# Editing a nanobody against a Rieske domain-containing protein

The target was a Rieske domain-containing protein from Nitrososphaerota.

Target sequence (possibly a single domain of the protein): MKTSLKENDVKEGKLVKVGIDKKSIVLTRVTGKLYAMDSVCSHKGGPLEQGKLEGYNLICPWHGGHFDIRNAKASPSTHWVTDLHSYPVSVDSADGKISVDTG

Starting nanobody (VHH), numbered sequentially rather than by an antibody scheme: QVQLVETGGGLVQAGGSLRLSCAASGRTSSINTMAWFRQAPGTEREFVALITIFGNTDYADSVKGRFVISRDNDKNMAYLQMNSLKSEDTAIYYCGAAGPGWLDVGGVEEFYAYWGQGTQVTVSS

All structures and outcomes here were computed predictions, not laboratory measurements.

## 1. N56I

The first edit put isoleucine in place of binder N56, a CDR2 residue that hydrogen-bonded to target D9 and the S4 backbone and lay against K6. The variant scored below the starting design, which remained the reference. It could not be placed confidently on the target, perhaps because an isoleucine side chain cannot form hydrogen bonds.

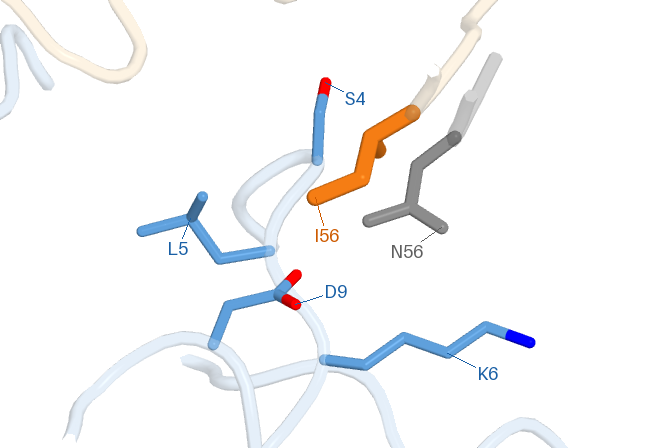
N56I, with the old side chain in gray, the new one in orange, and target S4, L5, K6 and D9 in blue. Throughout, dashed lines are the polar contacts of just the one model drawn; only those that persist from model to model count as bonds in the text.

## 2. D104W, G107D and V108T

Three CDR3 residues changed together. Binder D104 had contacted target S4 and L5, hydrogen-bonded to the S4 backbone, and paired its own backbone with that of G19. Binder G107 had no consistent partner, and V108 only grazed target K22.

Predicted binding was far stronger, and this variant became the reference. W104 spread across target T3, S4, L5, V18 and I20, bonded to S4 and kept the G19 pairing. T108 settled against target K22, while D107 found no stable contact. Binder G106 added a backbone bond to target G19, and packing against target S4 passed from binder T52 to N56. The large indole covering nonpolar surface offered a plausible explanation, but this variant could not separate the three edits.

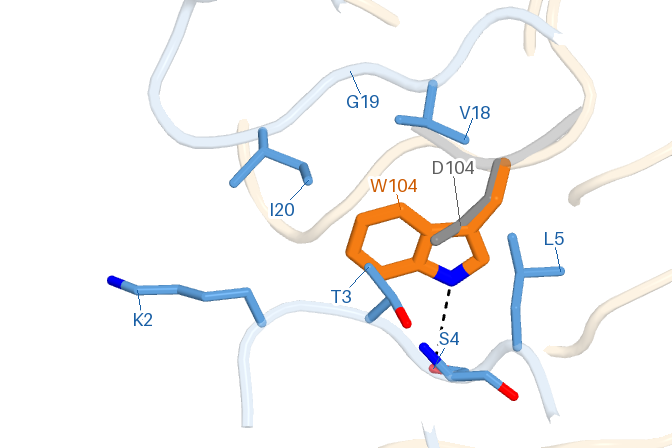
D104W among target T3, S4, L5, V18, G19 and I20.

## 3. D58N

Binder D58, in CDR2, only brushed target S4. With its neutral counterpart asparagine, the variant scored below the reference. N58 hydrogen-bonded to target S4 and binder W104 reached target M1, but binder F54, T57 and W104 lost their respective packing on target L5, bond to K97 and packing on S4. Those losses may have outweighed the gains.

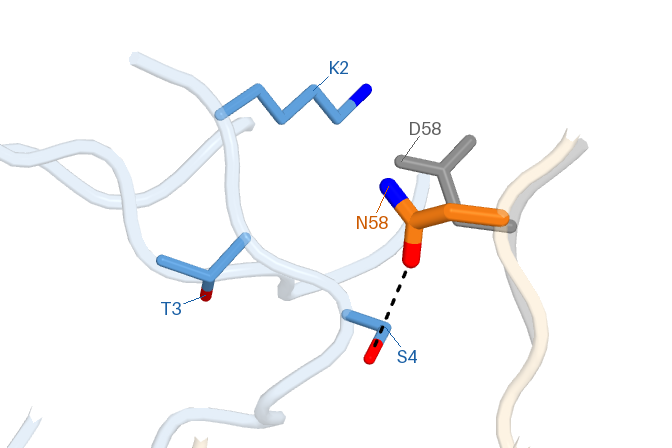
D58N beside target K2, T3 and S4.

## 4. W102S

Serine replaced binder W102, whose rings rested on target K17, V18, G19 and S24. The variant was expected to be a far weaker binder, and no reliable binding arrangement emerged. Serine was probably much too small to cover those strand residues.

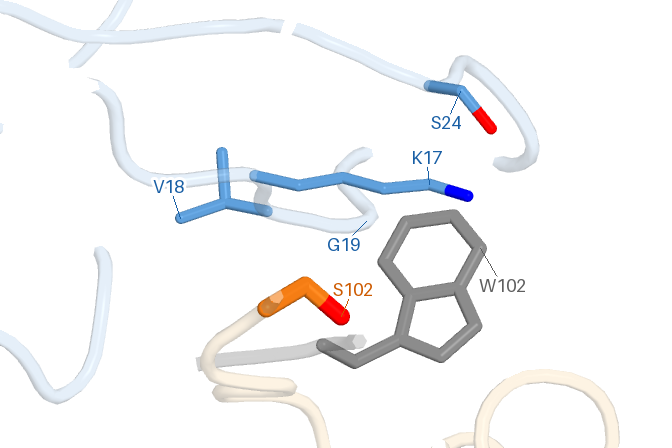
W102S with target K17, V18, G19 and S24.

## 5. G101L

Binder G101, in CDR3, had only marginal contact with target K17 before it became leucine. Predicted binding was far weaker than for the reference, and the nanobody's placement was uncertain. Leucine may have crowded the interface, or the loop may have needed backbone angles that glycine adopts more easily.

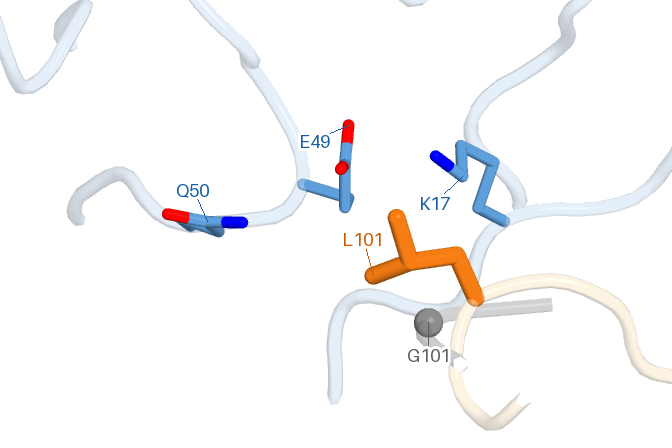
G101L overlaid on the reference pose, near target K17, E49 and Q50.

## 6. W104V

This edit exchanged binder W104, which spanned target T3, S4, L5, V18 and I20, for valine. The variant scored far below the reference and gave no trustworthy complex. Hydrophobicity alone was apparently insufficient, since a short, branched side chain could hardly reach both target segments.

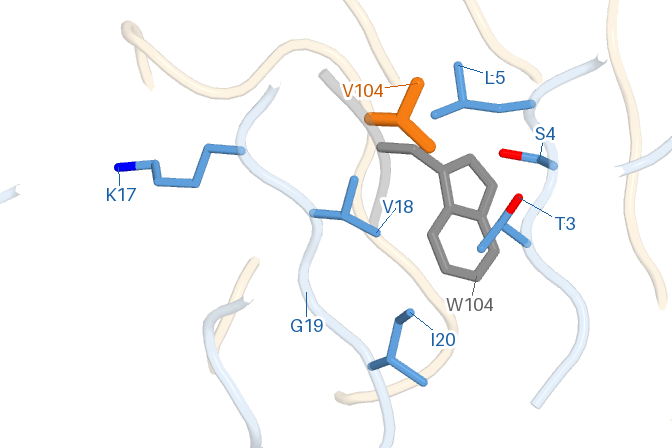
W104V with target T3 to L5 and K17 to I20.

## 7. N56Y

Tyrosine replaced binder N56, which touched target S4 and K6 and bonded to D9 and the S4 backbone. Predicted binding was weaker. Y56 lay against target S4, L5 and D9 and still bonded to D9, but not to the S4 backbone. Binder F54 lost its contacts with target L5 and D9, and binder T57 its bond to target K97, suggesting that the ring made room at its neighbors' expense.

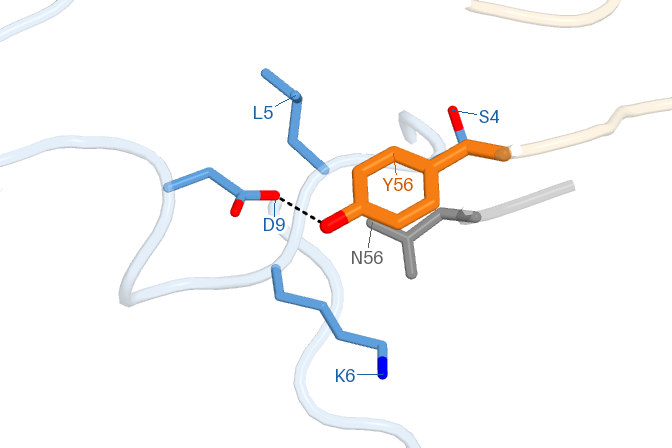
N56Y next to target S4, L5, K6 and D9.

## 8. T52D

Binder T52, a CDR2 residue that by now hardly reached target S4, became aspartate. The variant scored above the reference and replaced it. D52 formed a hydrogen bond to target S4, although it also sat near the negative charge of target D9. A carboxylate is a good acceptor for a serine hydroxyl, and that benefit may have exceeded the repulsion.

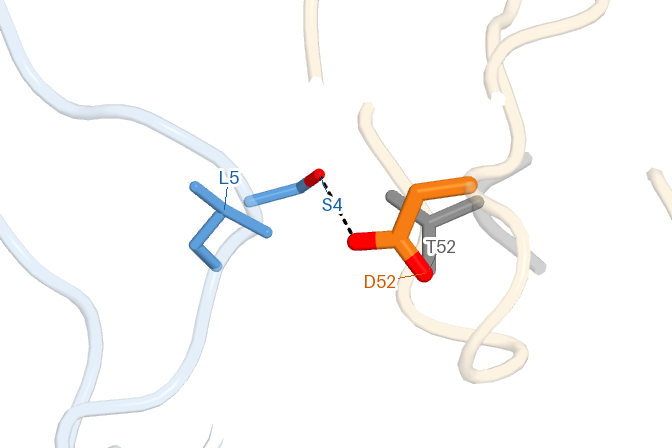
T52D beside target S4 and L5.

## 9. N56V

In the new reference, binder N56 still rested on target S4 and bonded to its backbone and to D9. With valine there, the variant was expected to be a far weaker binder. No dependable pose was found. As with isoleucine, a branched, nonpolar side chain probably left those polar partners unsatisfied.

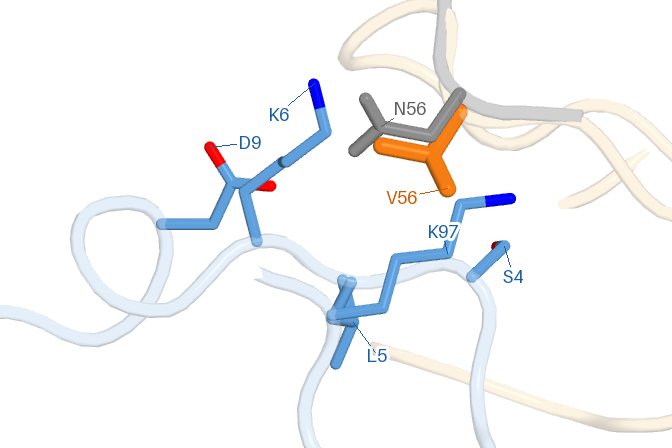
N56V superimposed on the reference pose, with target S4, K6, D9 and K97.

## 10. N56Q

Glutamine lengthened binder N56 by one methylene, retaining the amide of a residue that linked target D9 to the S4 backbone. The variant scored below the reference. Q56 touched target S4 and K6 and kept the D9 bond but missed the backbone bond, and binder W104 lost contact with target V18. Reaching both polar partners seemed to depend on asparagine's length as well as its chemistry.

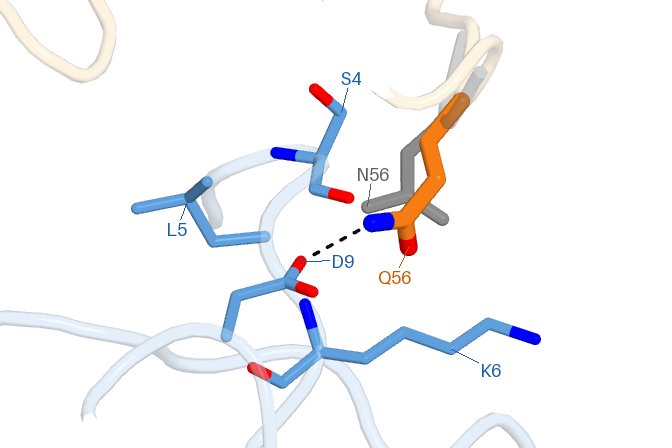
N56Q near target S4, L5, K6 and D9.

## 11. W102D, W104L and F111Y

These edits changed three CDR3 aromatics. Binder W102 had covered target K17 to G19 and S24, W104 had bridged target T3 to L5 with V18 and I20, and F111 had met target G19, I20 and K22. Predicted binding was far weaker, with a structure too uncertain to read contacts from. Losing both tryptophans was a likely cause, given variants 4 and 6, although each edit's share was unknown.

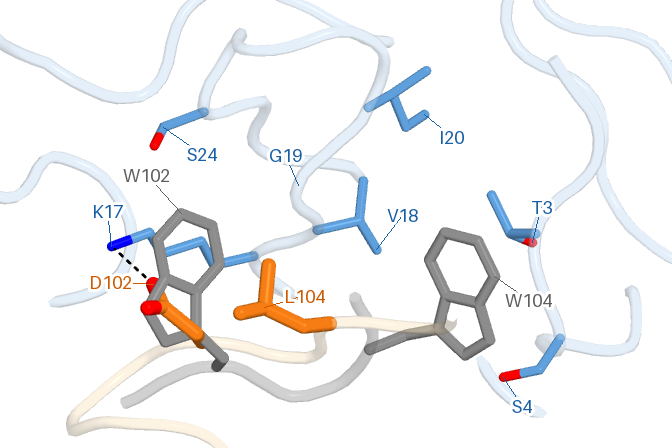
W104L and W102D with target T3, S4, K17 to I20 and S24.

## 12. L50V, D52Y and T108L

Before these edits, binder L50 skimmed target S4, D52 hydrogen-bonded to that same serine, and T108 leaned on target K22. The variant scored far below the reference and could not be positioned with confidence. Tyrosine may have been too bulky for position 52, but either accompanying edit could also have been responsible.

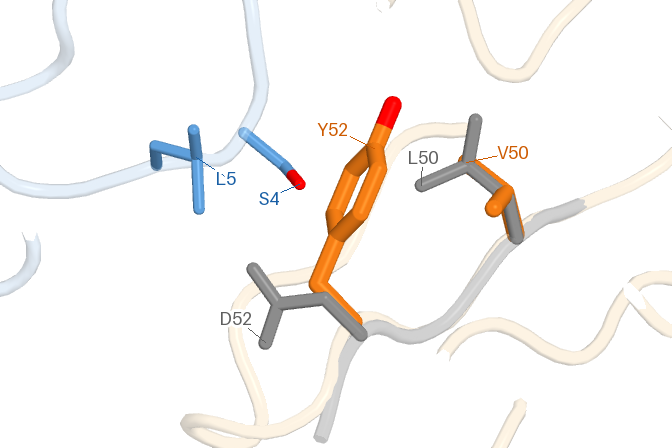
D52Y and L50V laid onto the reference pose, beside target S4 and L5.

## 13. W104Q

Glutamine took the place of binder W104, which combined broad packing with hydrogen bonds to target S4 and G19. The variant was expected to be a far weaker binder. Q104 preserved both bonds but none of the packing. Binder D52 also lost its bond to target S4, and binder F111 its contact with target I20. This pointed to surface coverage as a major part of tryptophan's contribution.

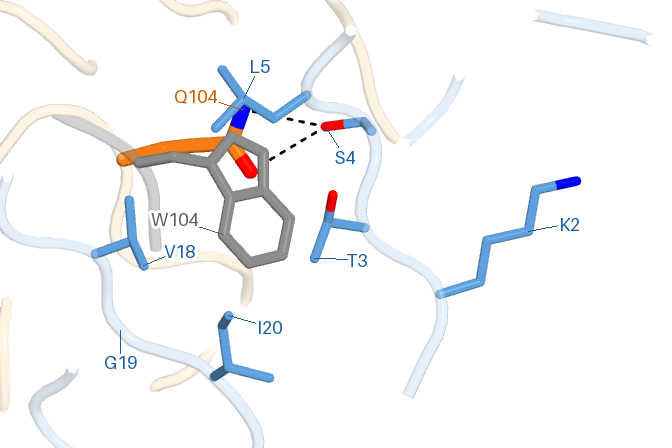
W104Q among target K2 to L5 and V18 to I20.

## 14. D52N, W104Y and T108D

This variant altered binder D52, bonded to target S4; W104, stretched over target T3 to L5, V18 and I20; and T108, resting on target K22. Predicted binding was weaker than for the reference.

N52 bonded to target S4, including its backbone, and D108 made hydrogen bonds with the backbone at target D21 and K22. Y104 covered the same residues as tryptophan had and kept the backbone pairing with target G19. Another aromatic could evidently reproduce much of the packing, but the contacts did not explain the decline or single out an edit.

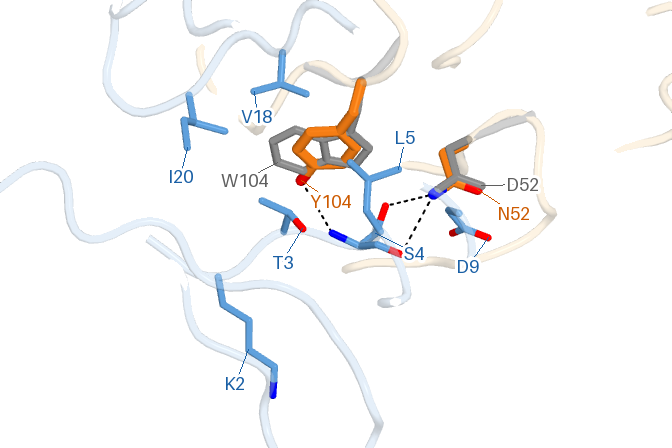
W104Y and D52N with target T3, S4, L5, D9, V18 and I20.

## 15. D58N

The edit from variant 3 recurred, now with D52 present in the binder. Binder D58 still made only glancing contact with target S4. The variant scored above the reference and was carried forward.

N58 rested on target S4 and hydrogen-bonded to K97 and the K2 backbone. Binder N56 regained target K6, while binder W104 and D107 both reached target M1. Only T52D distinguished the two backgrounds, so the effect of D58N depended on position 52. Possibly D52 occupied target S4 and steered N58 toward other partners.

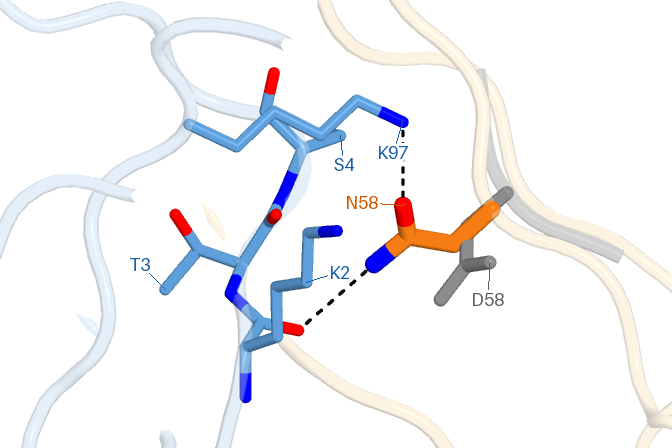
D58N with target K2, T3, S4 and K97.

## 16. W104N

Binder W104, now covering target M1, T3, L5, V18 and I20, became asparagine. Predicted binding was far weaker. N104 held the bonds to target S4 and G19 but packed only against L5. Binder N58 lost its bond to target K2, and binder D107 left target M1. As with glutamine, hydrogen bonds apparently could not compensate for the missing rings.

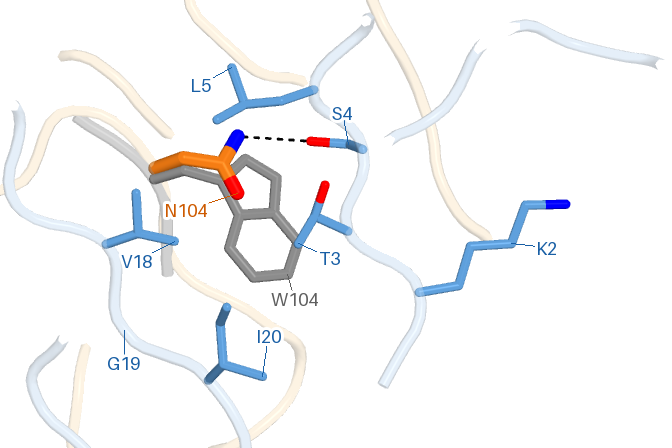
W104N amid target T3, S4, L5, V18, G19 and I20.

## 17. D52M

Methionine replaced binder D52, which bonded to target S4 close to D9. The variant scored far below the reference. M52 contacted target L5 instead, while binder F54 lost that contact and binder N56 lost target K6. Binder N58 traded its bond to target K2 for bonds to S4. The longer, nonpolar side chain probably competed with F54 and unsettled the CDR2 network.

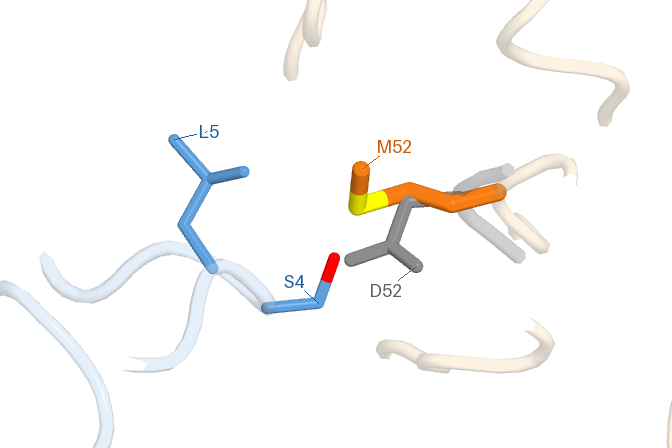
D52M next to target S4 and L5.

## 18. D52N

This edit neutralized binder D52, the partner of target S4 that lay near the like charge of D9, with little change in shape. The variant was expected to be a weaker binder than the reference. N52 bonded to target S4 and its backbone, and binder N58 also engaged that backbone. However, binder N56 lost its own bond there, and N58 released target K97. The added donor may have rearranged the network at a cost greater than any relief from repulsion.

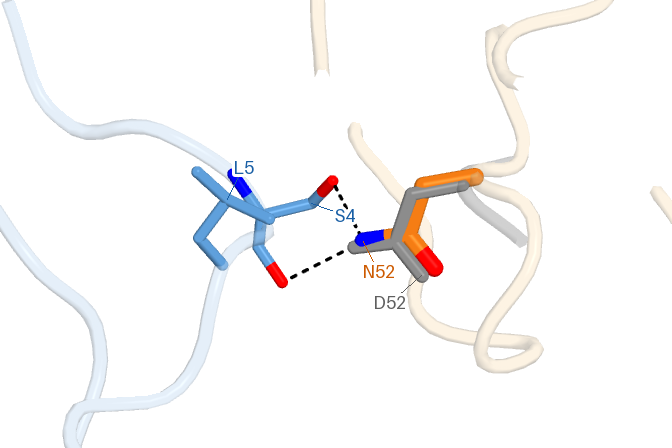
D52N alongside target S4 and L5.

## The final design and what the target favored

The best design was variant 15, carrying T52D, D58N, D104W, G107D and V108T. It scored far above the starting nanobody, and its interface was predicted with confidence.

Final sequence: QVQLVETGGGLVQAGGSLRLSCAASGRTSSINTMAWFRQAPGTEREFVALIDIFGNTNYADSVKGRFVISRDNDKNMAYLQMNSLKSEDTAIYYCGAAGPGWLWVGDTEEFYAYWGQGTQVTVSS

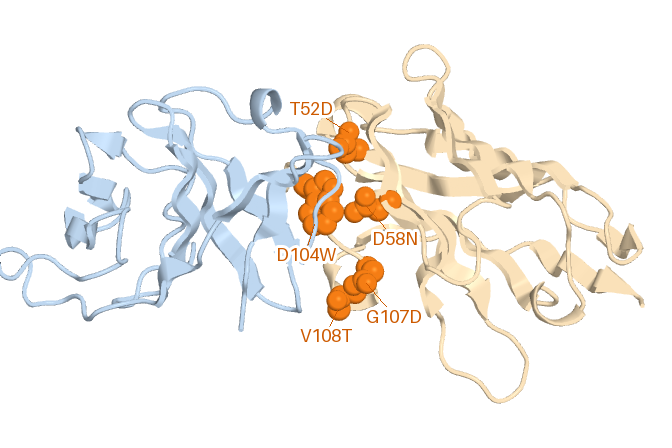
The whole final complex, with the target in pale blue, the binder in pale orange, and side chains that differ from the start as orange spheres.

In CDR3, the predictions favored large aromatics around a backbone pairing, in which binder L103 bonded to target K17, and binder W104 and G106 to target G19. Binder W102 covered the target's K17 to G19 strand and S24, while W104 bridged the target's N-terminal segment with V18 and I20. Binder T108 and F111 added contacts around target K22, though neither was tested alone.

In CDR2, they favored short polar side chains around target S4, leaving binder F54 room to rest on target L5 and D9. Asparagine at binder position 56 outscored every replacement, aspartate did best at 52, and asparagine at 58 helped alongside D52 but not T52.

The predictions argued against smaller side chains at binder positions 102 and 104, leucine in place of G101, and nonpolar or longer residues at 52 and 56. They also cautioned against judging an edit by its own new contacts, because several gains came with losses at neighboring residues.